Q: The target is a type II toxin-antitoxin system RelE/ParE family toxin from Treponema sp.: MPNTIHYSPEALADMDDTYDYIRFELQNPIAAKNTIDGIRNAIQDLKTLDNIGVKVFLPNGLETAYRFIHFKKYLIFYRQIEHDVFIDRIMHESRDYIRILFGDVIK

The starting nanobody, numbered sequentially along its chain, is: QVQLQESGGGLVQAGGSLRLSCAASGSLLSFSRLGWYRQAPGKQRELVAVIVGLLLGYADSVKGRFTISRDNAKNTVYLQMDSLRPEDTAVYYCNASERNYDDIEYWGQGTQVTVSS

Predicted structure:
């Protein structure tokens, strides 16, 4: 039974921001489209494949509720509950995603 | 250009342990992501363990058995593999993603791990 993919408003905004950055700041419309298509295709794999992302742990060894997969250098953070996959955030691996996802709790 | 060289693979009995090393020819601090992948014959390459910033990631099939770590002074990434199973048999690859360049990643040539029952 395939999974249902749910995008959070934040994840949708992340995709728009990623497209806009590559398209306009980097002036590369082909890479912008290819990156967004690649991210969407990676997310579609979650419809038919359970638990293919790595489970995320904090530096102290504490297990979190998040998993991620990646496309190139973009991390796609999600949670899976039964057959529902919730795409929470999509961020470049060089960004301050720890602060965005967890706040300052890791200090 | 950075080179990655894996070592520590070999033949081991089920239930045994093995420690893989990945020596980088440059500083590990230049990478935004460090990880281990594996590929068994006829299967797709899969991410096994990864360090991204302060976060650690493990595939479900290995969590609790494998531990990724790094030694910045030796420019080396490790994969400690405990409680090995025959299904862990694969070629293991080290991977590093360049911090300052989005399209630059480095791969080692791989090291074979074979777990006999």

A: All structures and binding outcomes here are computational predictions, and none has been measured.

Q: Is G57→D + D103→I bad news for the nanobody's binding?

A: Yes, very bad: no reliable complex is predicted. G57 in CDR2 only grazes target V54 and K55, and D103 in CDR3 grazes target K73. Such light contacts don't explain the loss, though glycine may leave room that aspartate would fill. The starting design remains the template.

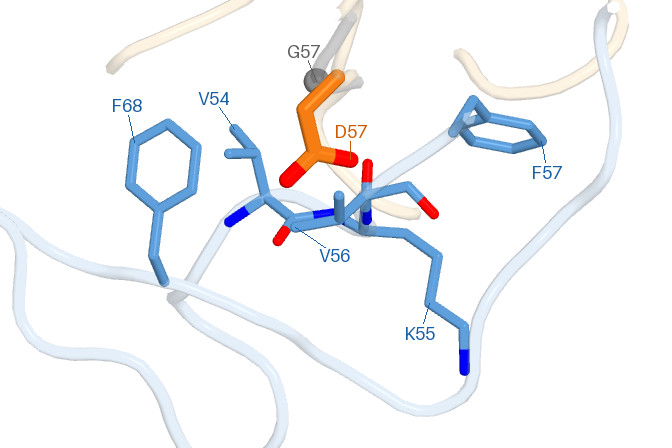
G57→D overlaid on the template's pose near target V54 and K55, with the old side chain gray, the new one orange and target residues blue. The close-ups each come from a single predicted structure, whose polar contacts are dashed; the text goes by what most predictions agree on, which may be fewer bonds.

Q: After L54→F + D102→S, does the nanobody bind more or less avidly?

A: Far less avidly, the prediction suggests, with no dependable pose. In the template, L54 rests against target I98, while D102 lies against target H92 and hydrogen-bonds to it. A bulkier ring or a shorter, uncharged serine could disturb these fits.

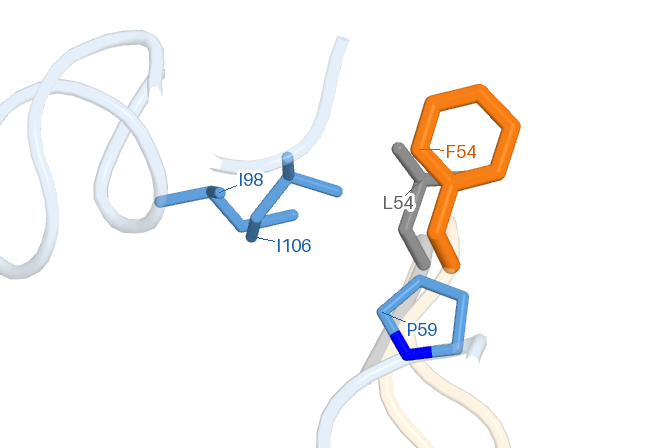
L54→F overlaid on the template's pose, beside target P59 and I98.

Q: How does E98→R + D102→N affect the bound state?

A: It is predicted to be greatly destabilised, leaving the new contacts uncertain. Both original CDR3 residues hydrogen-bond to target K73 through their backbones. Removing two negative charges and adding a positive one beside that lysine may be unfavorable.

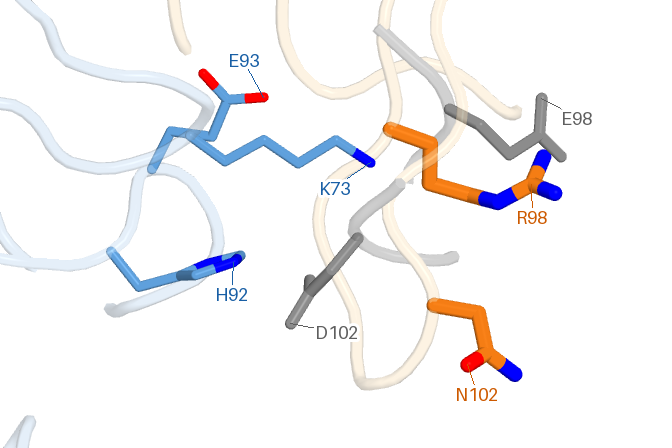
E98→R + D102→N overlaid on the template's pose, near target K73, H92 and E93.

Q: Does L55→F + E105→K strengthen, weaken or preserve binding?

A: It weakens it sharply, by this estimate, and no convincing pose emerges. Binder L55 nestles among target V56, F77, Y97 and I98, a hydrophobic pocket that may be shaped for leucine. Binder E105 has no lasting contact, but its charge reversal could also contribute.

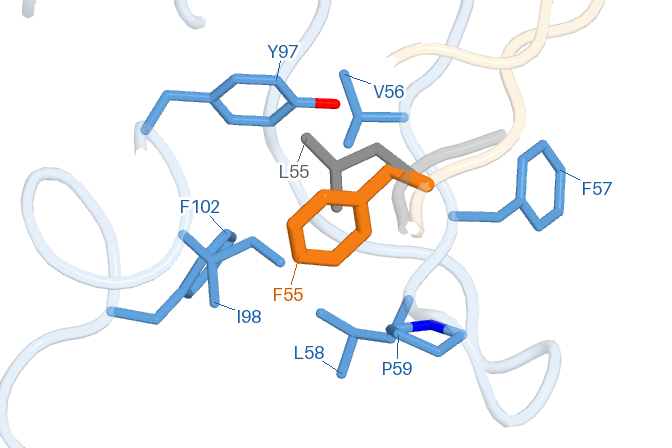
L55→F among target V56, Y97, I98 and F102.

Q: Is R33→I + G57→M a weaker or stronger partner for the target?

A: Much weaker in the prediction, with no trustworthy placement. R33 in CDR1 forms a salt bridge with target E93 and a hydrogen bond to the backbone of target K72. Isoleucine's side chain can do neither, and methionine adds bulk where the binder had glycine.

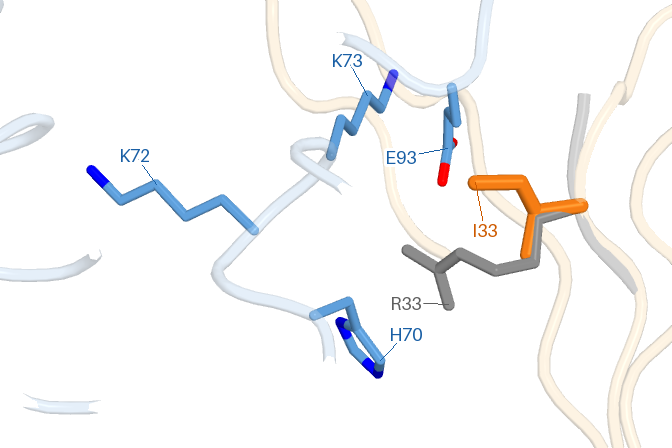
R33→I overlaid on the template's pose, near target K72 and E93.

Q: Is G57→D + I104→Q bad news for binding?

A: Yes, predicted binding collapses, with no clear pose. Binder I104 only brushes target K73, which explains little. All three variants replacing binder G57 fare this badly, suggesting a need for glycine's small size or flexibility, though each carries a second mutation.

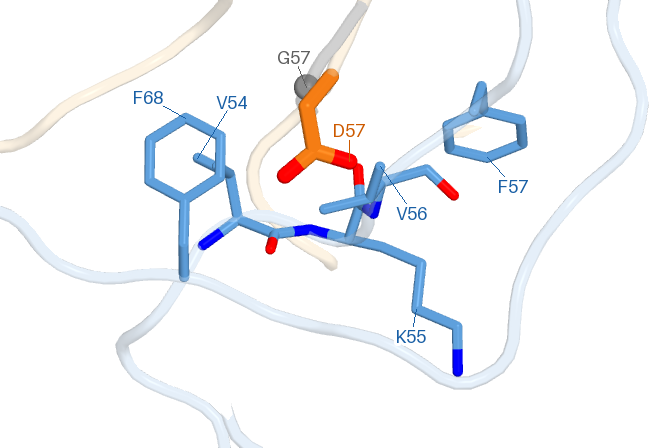
G57→D overlaid on the template's pose, near target V54, K55 and F57.

Q: With V52→L + D103→Q, is binding more or less avid?

A: Far less avid, as modelled, and the pose is unresolved. V52 in CDR2 presses against target Y97 and hydrogen-bonds to it through the backbone. The longer leucine might displace that bond, while glutamine removes a negative charge near target K73.

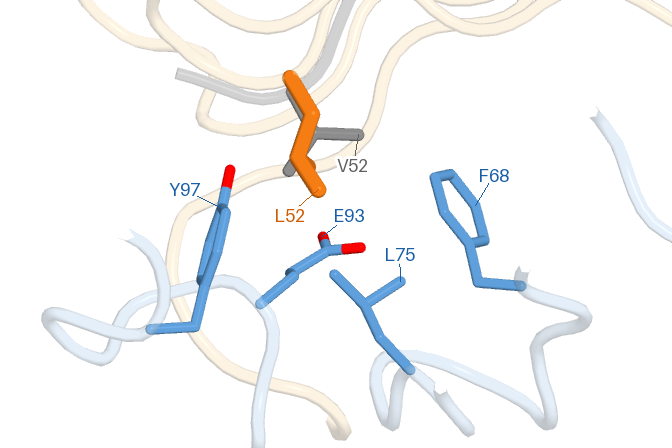
V52→L overlaid on the template's pose, near target F68 and Y97.

Q: What does V50→I + S97→R do to the bound state?

A: It is heavily destabilised in the prediction, with no credible arrangement. Binder V50 sits against target F68, and binder S97 hydrogen-bonds to target E93. Arginine could in principle pair with that glutamate, but it is much longer and brings positive charge near target K72 and K73.

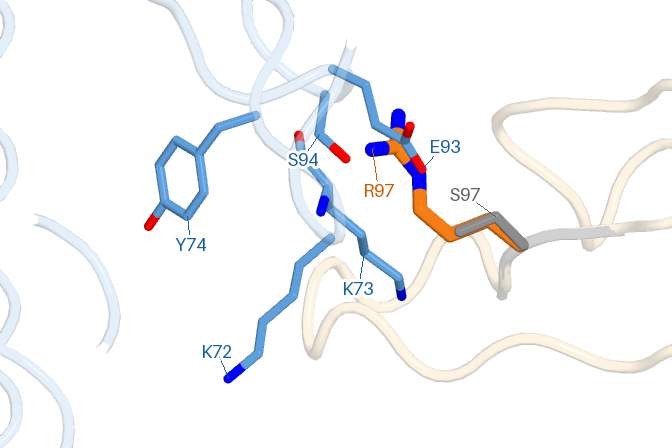
S97→R overlaid on the template's pose, near target K72, K73 and E93.

Q: What is your estimate for V52→Y + G53→I: stronger, weaker or unchanged binding?

A: Far weaker, by this estimate, without a reliable complex. Both original CDR2 residues make backbone hydrogen bonds to target Y97. Enlarging them together may keep the loop from approaching closely enough.

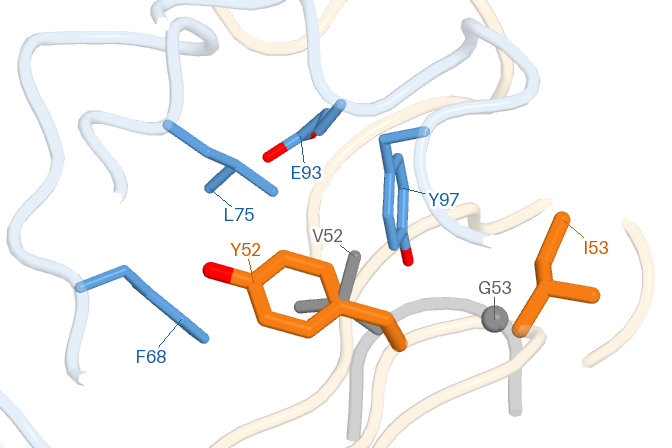
V52→Y + G53→I overlaid on the template's pose, near target F68, L75 and Y97.

Q: Does V52→Y + E105→A make a weaker or stronger partner?

A: A much weaker one is predicted, again without a settled pose. Since binder E105 has no regular contact to lose, tyrosine crowding valine's place against target Y97 is the likelier cause, though it isn't tested alone.

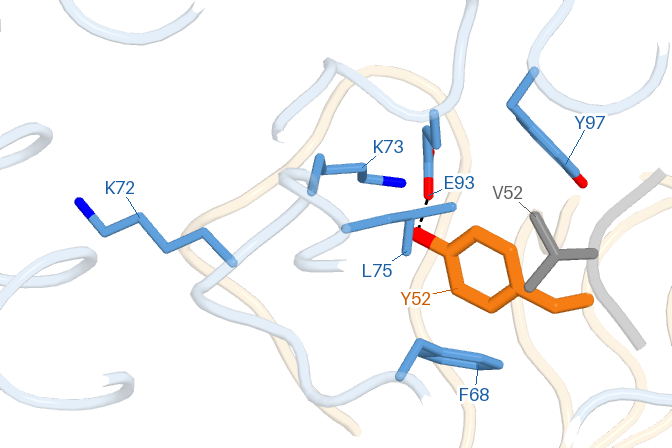
V52→Y near target F68, L75 and Y97.

Q: Is L55→I + S97→K bad news for the interaction?

A: Yes, the predicted loss is large and the pose uncertain. Isoleucine is as hydrophobic as leucine but branches nearer the backbone, so it may fit poorly among target V56, F77, Y97 and I98. Lysine, like arginine, replaces serine's short link to target E93 with a long, positive side chain.

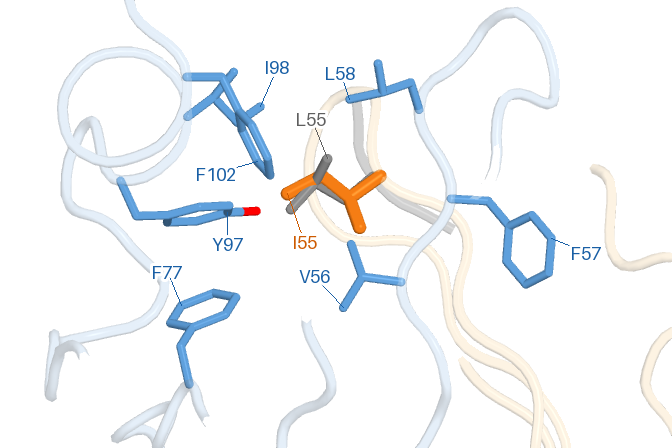
L55→I overlaid on the template's pose, among target V56, F77, Y97 and I98.

Q: After V50→I + G53→H, does the nanobody bind more or less avidly?

A: Much less avidly, it is predicted, with no dependable placement. Isoleucine adds bulk at the contact with target F68, and histidine replaces a glycine whose backbone bonds to target Y97. Either could overfill a snug surface.

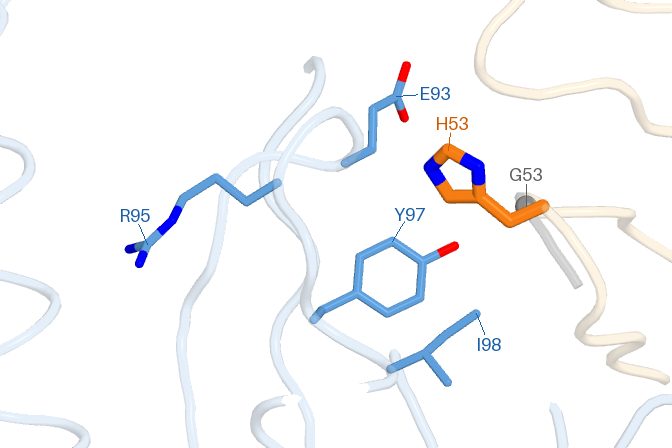
G53→H overlaid on the template's pose, near target R95, Y97 and I98.

Q: How would you characterise the impact of E98→P + I104→D on the bound state?

A: It is predicted to be stabilised, and this variant becomes the template. P98 keeps the backbone hydrogen bond to target K73, and D104 adds one where isoleucine only brushed it. Proline may stiffen CDR3 and aspartate suits a nearby lysine, but their effects can't be separated. Elsewhere, binder V52 meets target F68, and binder Y101 trades its bond to K73 for packing against target Y21 and H92. Binder D102 loses its hydrogen bond to H92.

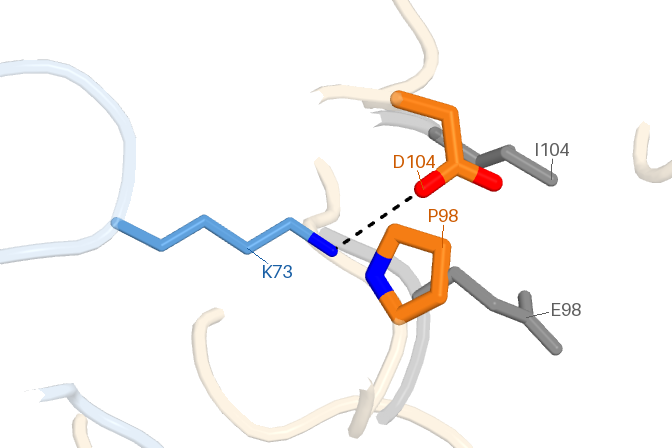
E98→P + I104→D beside target K73.

Q: Does S32→N + S97→W strengthen, weaken or preserve binding?

A: It weakens it, by this estimate, so the template stays. Both binder serines hydrogen-bond to target E93. N32 bonds to that residue's backbone instead, while W97 gives up the bond and leans on target K72 and K73. Binder R33 gains a hydrogen bond to target H70, but the new contacts apparently don't compensate for the weakened grip on E93.

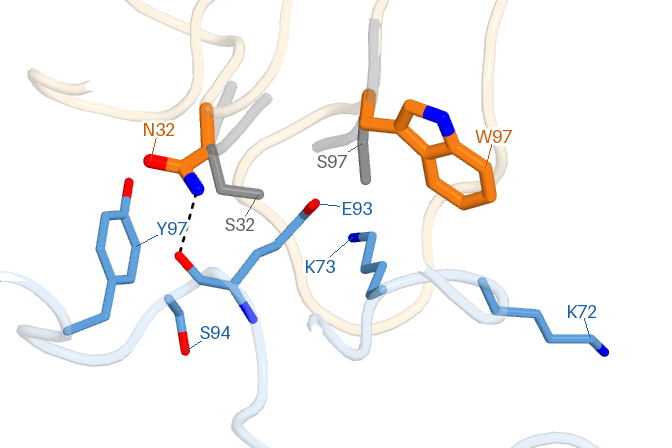
S32→N + S97→W near target K72, K73 and E93.

Q: Is R99→D + E105→F a weaker or stronger partner?

A: Stronger, the prediction indicates, and it becomes the template. Binder R99 hardly reaches target S94, whereas D99 hydrogen-bonds to it. Binder F105 lies against target K72 and K73, where glutamate had no steady contact. Lysine's hydrocarbon stem can support an aromatic ring, and both mutations may contribute.

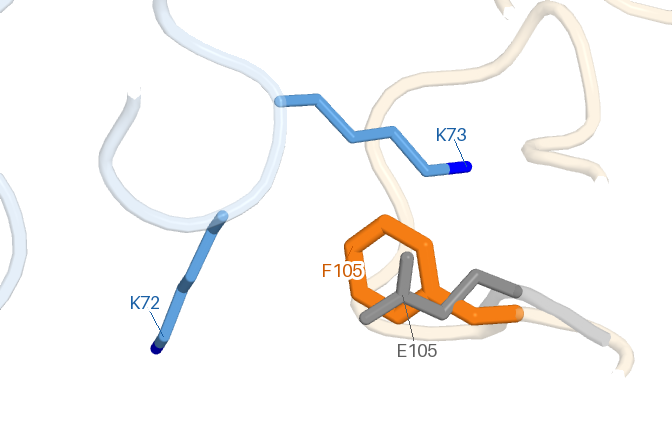
E105→F beside target K72 and K73.

Q: Is V52→Y + F105→N bad news for binding?

A: Yes, very bad in the prediction, which finds no reliable pose, so the template is kept. Binder V52 now fits against both target F68 and Y97, and every variant enlarging it fares poorly. Asparagine also removes the ring resting on target K72 and K73.

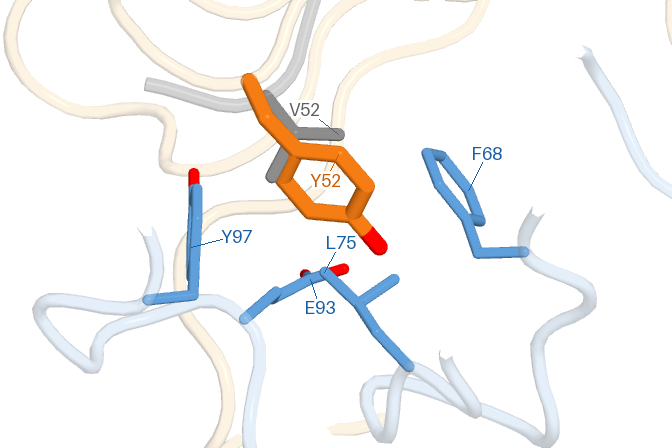
V52→Y overlaid on the template's pose, near target F68 and Y97.

Q: Which design is best overall?

A: The one carrying E98→P + R99→D + I104→D + E105→F, predicted to bind far better than the start, with a confidently modelled interface: QVQLQESGGGLVQAGGSLRLSCAASGSLLSFSRLGWYRQAPGKQRELVAVIVGLLLGYADSVKGRFTISRDNAKNTVYLQMDSLRPEDTAVYYCNASPDNYDDDFYWGQGTQVTVSS

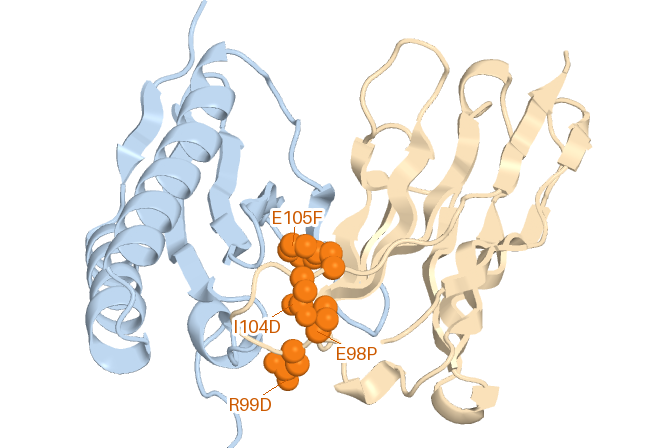
The final complex, with the target pale blue, the binder pale orange and the side chains that differ from the start as orange spheres.

Q: What does this target want from a binder?

A: The predictions favor a closely fitted, hydrophobic CDR2. Binder V50 and V52 cover target F68, L54 meets target P59 and I98, and L55 fills the pocket around target F77 and Y97. The backbones of binder L56 and Y58 pair with the target strand at F57 and K55. Framework residues help too, with binder D60 and K63 forming salt bridges to target R67 and E63.

Around target E93, they favor binder R33 for its charge and the small hydrogen-bonding serines at 32 and 97. Target K72 and K73 suit an acidic CDR3, with salt bridges from binder D103 and D104, backbone bonds from P98, N100 and D102, and aromatic packing from F105. Binder D99 bonds to target S94, while binder Y101 covers target Y21, L26 and H92.

The predictions argue against enlarging or reshaping binder V50, V52, L54 and L55, replacing G53 or G57, putting long side chains at 97, or adding positive charge to CDR3. Because every variant pairs two mutations, these preferences for single positions remain inferences.